# Nanobody substitutions against a Paenibacillus BsuPI domain protein

The target was an intracellular proteinase inhibitor BsuPI domain-containing protein from Paenibacillus.

Target sequence, possibly a single domain: MPKYTHANSANEGTFTPFLITDKEVVLTSVIAMHVSPGNRIILQMEVGWEKPMNWDMGEIEIVLRKDAPDGPVVYWTLESCFVSAHTIVEQVEIGENPVHVYYLSVLSSEHRAIIVGPYLLKCTVME

Starting nanobody, numbered sequentially: QVQLQESGGGLVQAGGSLRLSCAASGNISSNDPMGWYRQAPGKEREFVAAILSDGDADYADSVKGRFTISRDNAKNTVYLQMNSLKPEDTAVYYCASYLFYYWGQGTQVTVSS

The predicted pose of the binder on its target:
Amino acid sequence: MPKYTHANSANEGTFTPFLITDKEVVLTSVIAMHVSPGNRIILQMEVGWEKPMNWDMGEIEIVLRKDAPDGPVVYWTLESCFVSAHTIVEQVEIGENPVHVYYLSVLSSEHRAIIVGPYLLKCTVME
Amino acid sequence: QVQLQESGGGLVQAGGSLRLSCAASGNISSNDPMGWYRQAPGKEREFVAAILSDGDADYADSVKGRFTISRDNAKNTVYLQMNSLKPEDTAVYYCASYLFYYWGQGTQVTVSS
């Protein structure tokens, strides 16, 4: 059933945690290959993040973009936390071309999120 | 800053062969998937081939069996071997890096009848 998978991730402790702003930042990307038209492409996203100390609640936007870092948004969510969160979300896309690229990005319009990891983007191409 | 530079384009007779090269300058990861795209006059840019760091590759249907993508990770260079060229392969060929989203300036390939 799965015919192809590709993933990129960063574990907690492998990078310096950073505050995100209202400017969208790409965390990572994946390439879906060997796609036939109509194949399902399952995109799994994970983001480990925490609120900054100067806020009572953290807030993050998680964005999945297709084919370019500024490409069409195919998934968007707004999440919050009291201390920290490991946000796990999933999107299903329908394949059109032999290759599709997906970009996982984040932003926080009021600077209410620190990326601490882990984060992951994984695609699975299903027949 | 990363720059991708294509080379190896030119004029060739139908049925002939060309080998394109894409050299990456700067600090590009050898783990990046890379690919080739092309754009003919009056047409949209289209996918040609892509290759992962482990050598896994895929191709547009129009070039399967004729084109081969390969990479030399030590040189940060990707190649496109183009055989059995047809006039419809005439286009500007672009190299791309997916993780960092860089594009080359393009190299012209012209296939005469």

All structures and changes in binding described here were predicted by computation, not measured.

## Step 1: D58S and L99F

In the binder's CDR2, D58 lay against target M33 and H34 and hydrogen-bonded to the histidine. In CDR3, L99 only grazed target S29 and Y103.

The double substitution was expected to be a much stronger binder and became the baseline. S58 kept only the M33 contact, while F99 spread across target H6, S29, V30, I31 and V101. Binder L52 also reached target I31. The aromatic ring plausibly covered these strands better, though neither substitution was tested alone.

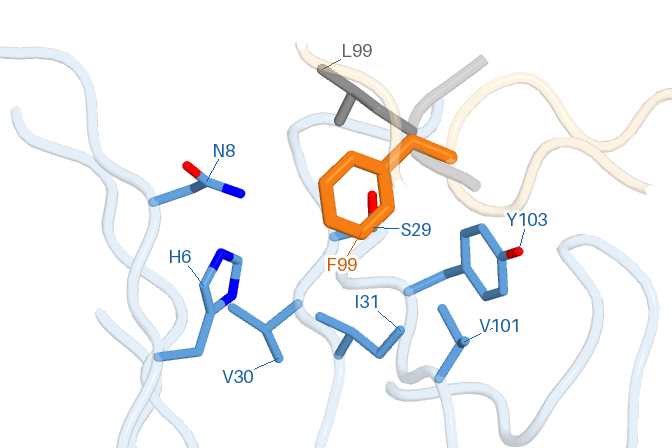
L99F beside target H6, S29, V30, I31 and V101, with the old side chain gray, the new one orange and target residues blue. Only one of the repeated predictions is pictured each time, with dashes for its possible hydrogen bonds; the text follows the consensus of the predictions, so the two can differ.

## Step 2: I28L

Binder I28, in CDR1, had no lasting contact with the target. Leucine was predicted to be harmless but no real improvement, so the baseline stood. It made no steady contact either, which probably explained the indifference.

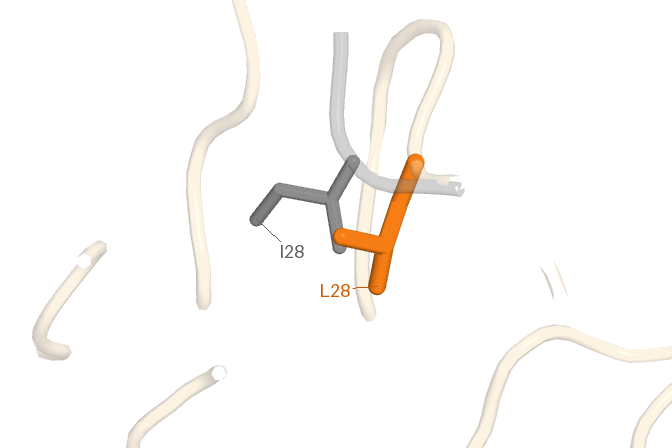
I28L, with no target residue near enough to draw.

## Step 3: Y98H and Y101A

In CDR3, Y98 rested on target I31, V99 and V101, and its backbone hydrogen-bonded to target Y103. Binder Y101 covered target loop residues A68 and P69.

This pair underperformed badly in silico and was dropped. H98 merely brushed Y103 and A101 retained only P69, although binder F99 and F100 gained contacts. Lost hydrophobic coverage was a likely cause, with each substitution's share unknown.

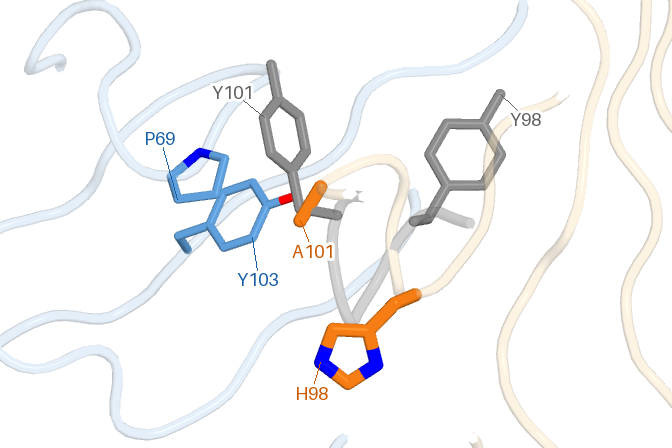
Y98H and Y101A near target P69 and Y103, with the old binder overlaid on the new pose.

## Step 4: D56T

Binder D56, in CDR2, touched target H34 and hydrogen-bonded to it. Threonine was expected to hurt binding and was not kept. It scarcely reached target M33 and H34, and binder S58 lost its hold on M33. The carboxylate apparently suited the histidine better than a branched hydroxyl side chain did.

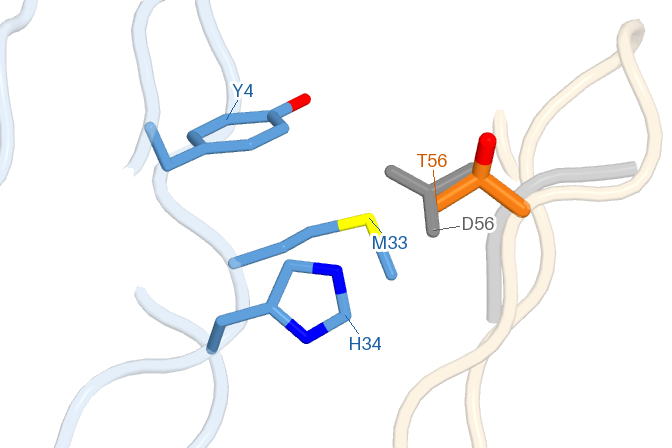
D56T near target Y4, M33 and H34.

## Step 5: D56Y and F99I

This step replaced both the aspartate bonded to target H34 and the ring covering target H6, S29 to I31 and V101. The predicted result was a far weaker binder, and it was discarded. No reliable pose emerged, so contacts could not explain the loss.

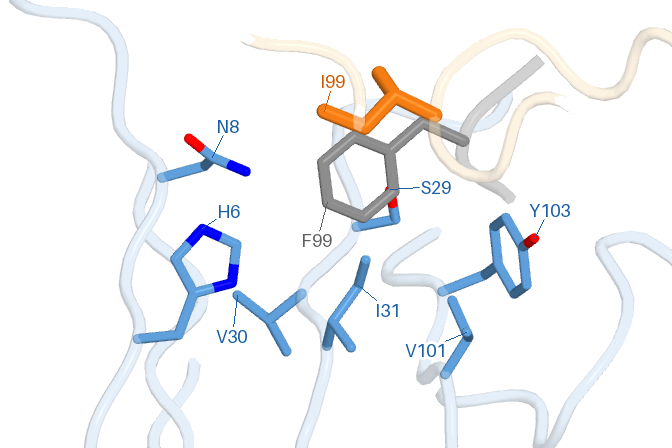
F99I with target H6, S29, V30, I31 and V101.

## Step 6: S58L

Binder S58 sat against target M33. Leucine there was predicted to be very harmful, and serine stayed. The variant could not be placed with confidence, so crowding by the larger side chain was only a guess.

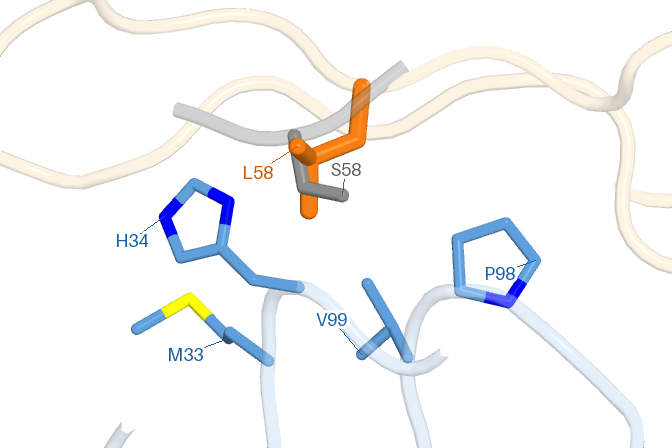
S58L near target M33, H34, P98 and V99.

## Step 7: Y101Q

Binder Y101 leaned on target A68 and P69. With glutamine, modelled binding was about the same, and the baseline did not change.

Q101 touched A68 and hydrogen-bonded to the backbone of target D67. Elsewhere, binder S58 took up contact with target H34 as binder D56 let go, and binder F99 lost target H6 but gained a backbone hydrogen bond to target Y103. The gains and losses may have cancelled.

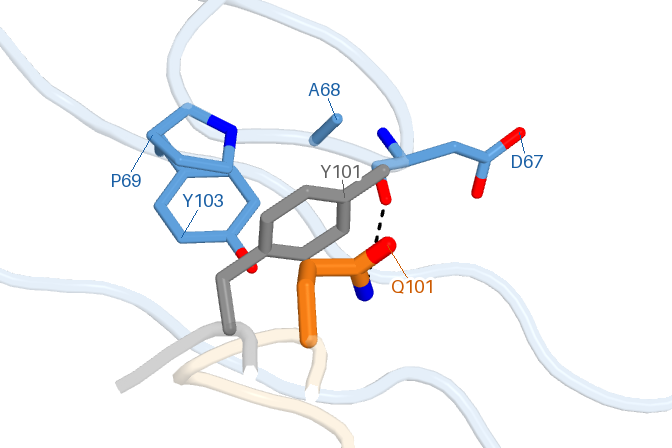
Y101Q beside target D67, A68 and P69.

## Step 8: Y98R

Binder Y98 lay on the hydrophobic patch of target I31, V99 and V101. Arginine was expected to hurt severely and was rejected. There was no trustworthy pose to inspect, but burying a charge against such a patch is generally costly.

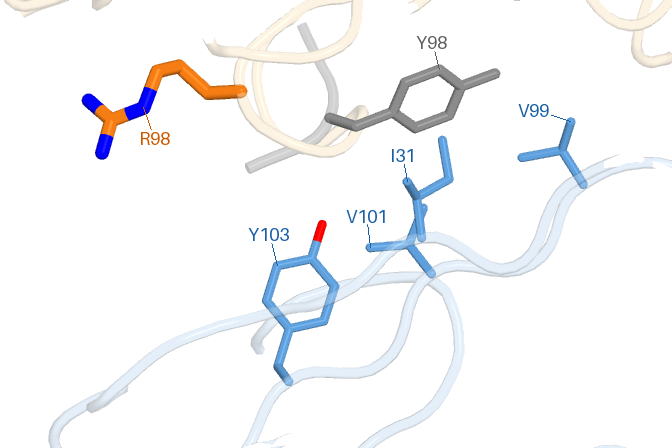
Y98R near target I31, V99, V101 and Y103, with the variant overlaid on the earlier design's pose.

## Step 9: S58A and F99R

Binder S58 touched target M33, and binder F99 covered the strands around target V30. The variant heavily underperformed the baseline in silico and was set aside.

A58 still touched M33. R99 hydrogen-bonded to target N8 and, through its backbone, to target S29, but gave up the ring's hydrophobic contacts. Binder L52 and Y98 also lost target I31 and V99, respectively. New polar contacts seemingly could not repay the lost packing, though alanine may have contributed.

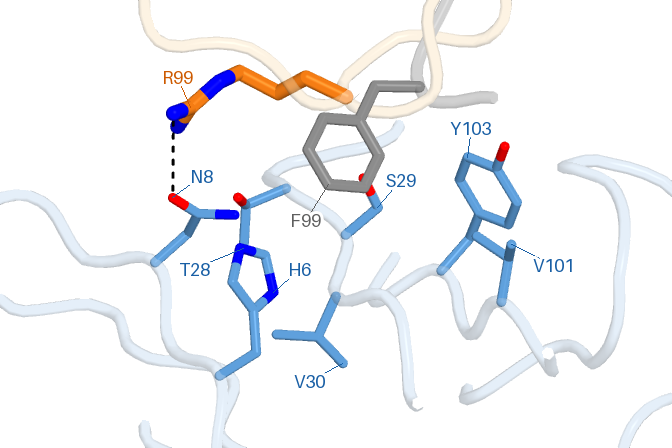
F99R near target H6, N8, S29 and V30.

## Step 10: F99I and Y101I

Both CDR3 rings, F99 on the target's strands and Y101 on target A68 and P69, became isoleucine. Together the substitutions were predicted to be highly harmful, and neither was retained. The pose was too uncertain to interpret, though branched side chains may have been poor replacements for flat rings.

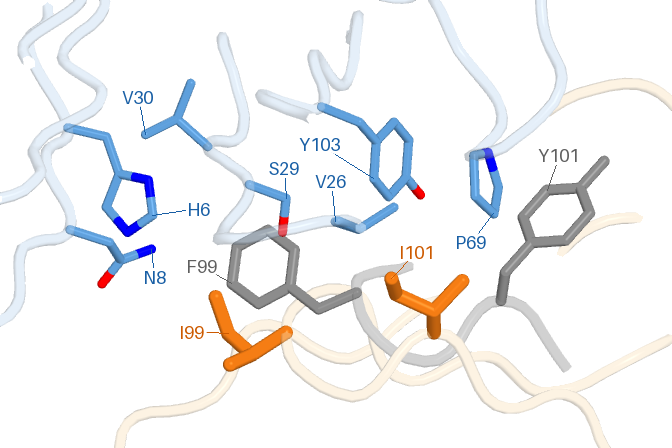
F99I and Y101I with target H6, S29, V30, P69 and Y103.

## Step 11: F99Y

Binder F99 contacted target H6, S29, V30, I31 and V101. Adding a hydroxyl was expected to help, and this variant became the baseline.

Y99 kept the packing on S29, V30, I31 and V101 while hydrogen-bonding to target H6, N8 and the I31 backbone. It probably benefited from adding polar partners without surrendering the ring.

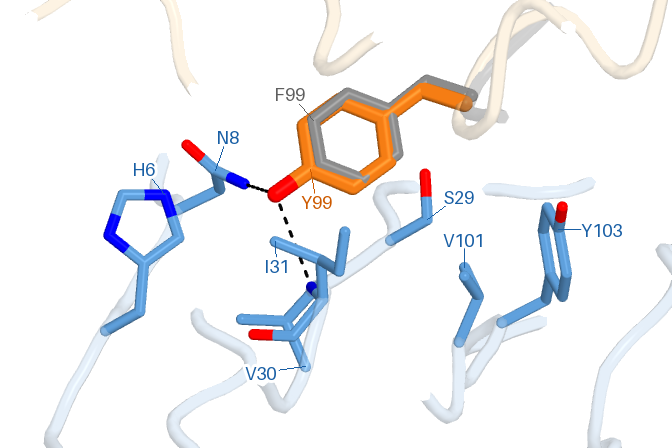
F99Y among target H6, N8, S29, V30, I31 and V101.

## Step 12: Y99F and F100S

Binder Y99 held those new hydrogen bonds, while its CDR3 neighbor F100 had no persistent target contact. The pair outperformed the tyrosine baseline in silico and replaced it.

F99 resumed its earlier packing, and S100 made no steady contact. This design differed from that of step 1 only by F100S, which pointed to serine as the source of the gain, although the contacts did not explain why. Y99 was never tested alongside S100.

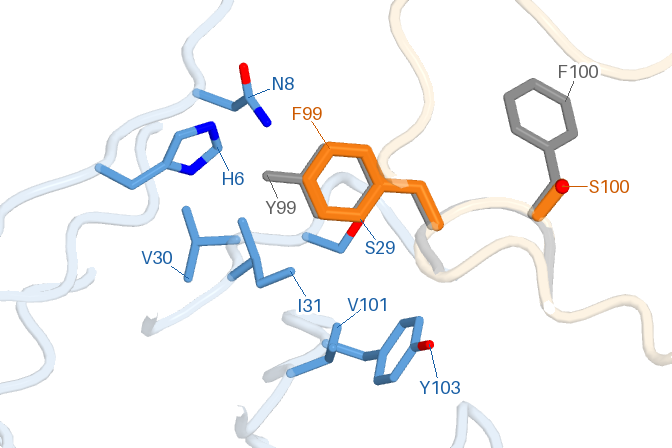
Y99F and F100S near target H6, N8, S29, I31 and V101.

## Step 13: Y98L

Binder Y98 covered target I31, V99 and V101, with a backbone hydrogen bond to target Y103. The leucine variant was expected to be a stronger binder and was carried forward.

L98 kept only V101 and the backbone bond, while binder S58 gained a hydrogen bond to the backbone of target H34. A smaller, still hydrophobic residue may have let CDR2 settle better, without the polarity of histidine or arginine.

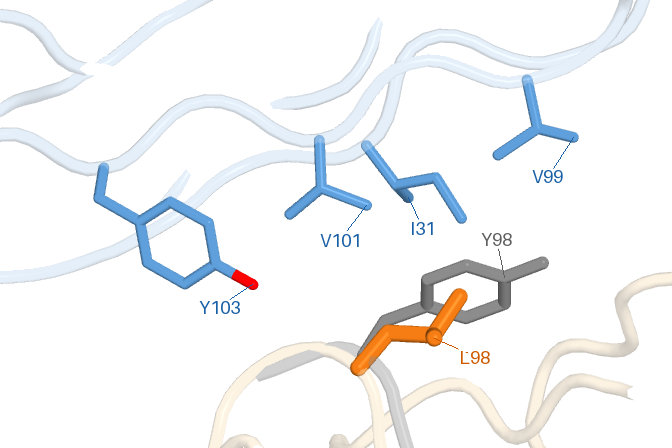
Y98L beside target I31, V99, V101 and Y103.

## Step 14: Y101D

Binder Y101 still rested on target A68 and P69. Aspartate was predicted to be harmful and was not adopted. It kept P69 but lost A68 and came close to target D70. Charge repulsion and reduced packing likely outweighed a new backbone hydrogen bond from binder F99 to target Y103.

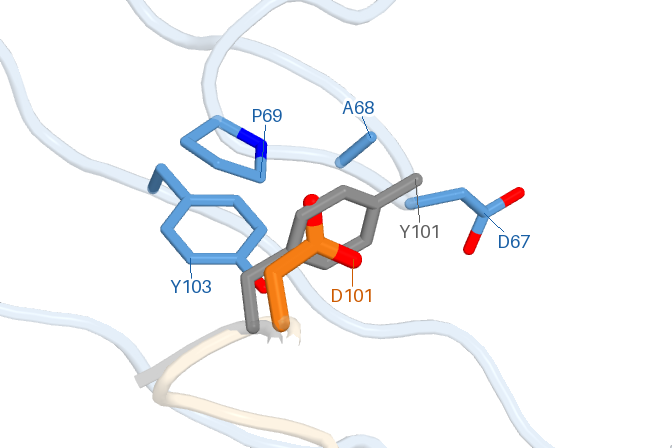
Y101D near target D67, A68 and P69.

## Step 15: F99S

Binder F99 spanned target H6, S29, V30, I31 and V101. A much weaker binder was predicted with serine, so phenylalanine remained. S99 offered just a hydrogen bond to S29, and binder S58 lost its bond to target H34. Serine was presumably too small to cover this surface.

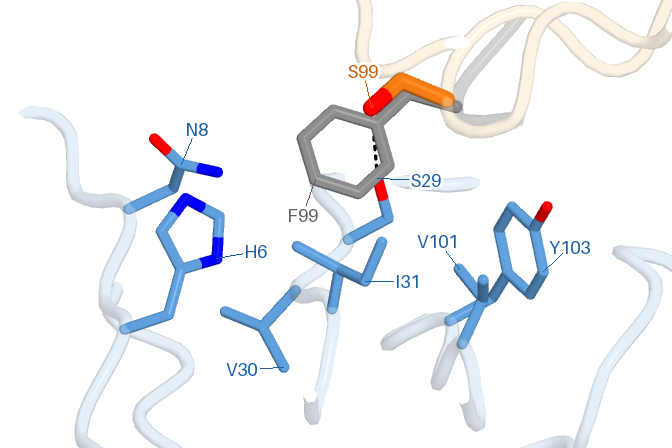
F99S with target H6, S29, V30, I31 and V101.

## Step 16: Y101M

Methionine replaced the binder tyrosine lying on target A68 and P69. It underperformed in silico, leaving the baseline intact. M101 touched only P69, although binder F99 gained a backbone hydrogen bond to target Y103. Losing A68 may have mattered, since the tolerated glutamine had kept it.

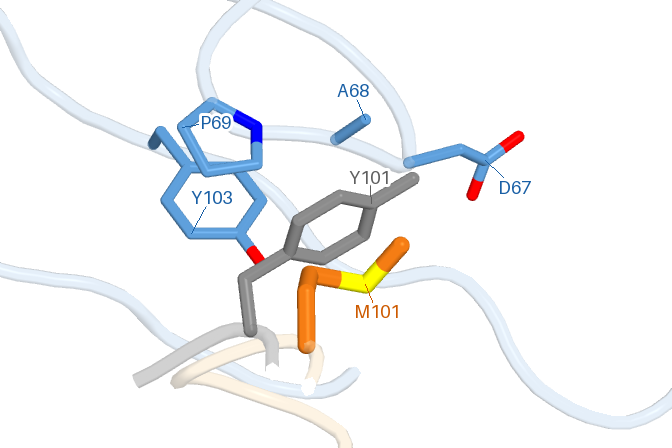
Y101M beside target A68, P69 and Y103.

## Step 17: L52P and F99I

Binder L52, in CDR2, bridged target I31 and M33, while binder F99 reached from target H6 to V101. These substitutions were expected to hurt greatly and were dropped.

P52 lost I31, and I99 lost H6 and V101. Binder L98 shifted from target V101 to I31, and binder D56 no longer bonded to target H34. Proline may have distorted CDR2 while isoleucine covered less surface, but their effects could not be separated.

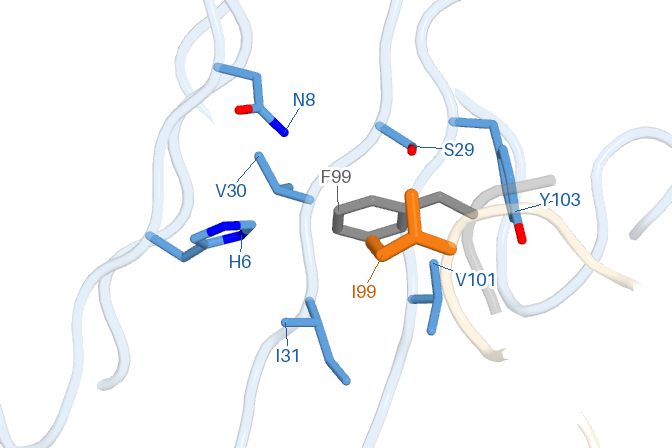
F99I near target H6, S29, V30, I31, V101 and Y103.

## The resulting design: D58S, Y98L, L99F and F100S

The best design came from step 13. It far outperformed the starting nanobody in silico, and its interface was predicted with confidence.

Final sequence: QVQLQESGGGLVQAGGSLRLSCAASGNISSNDPMGWYRQAPGKEREFVAAILSDGDASYADSVKGRFTISRDNAKNTVYLQMNSLKPEDTAVYYCASLFSYYWGQGTQVTVSS

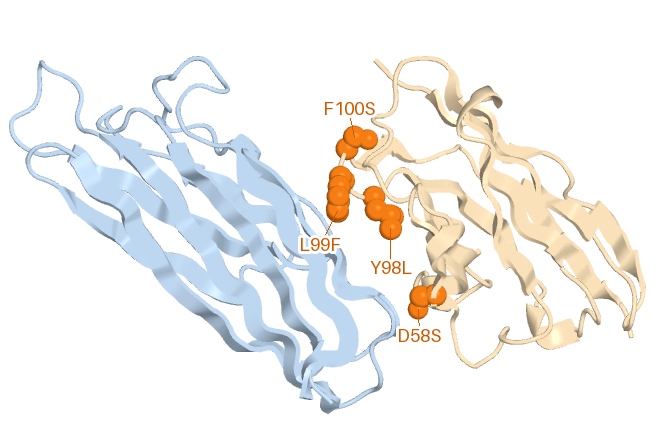
The final complex, with the target pale blue, the binder pale orange and side chains that differ from the start as orange spheres.

The predictions favored hydrophobic coverage of the target's strands, centered on phenylalanine or tyrosine at binder position 99. Beside it, they preferred leucine at 98, touching target V101 with its backbone bonded to target Y103. Binder P33 on target I31, F47 on target P98 and V99, and L52 on target I31 and M33 completed that surface.

At the edges, they favored binder D56 and a small S58 for hydrogen bonds to target H34, and tyrosine or glutamine at 101 against the target's A68 loop. Serine was preferred to phenylalanine at 100, despite making no steady contact.

On the binder, the predictions argued against serine at 99, arginine at 98, leucine at 58, threonine at 56, and methionine or a negative charge at 101. Isoleucine and arginine at 99 also fared poorly, though they were only tried alongside other substitutions.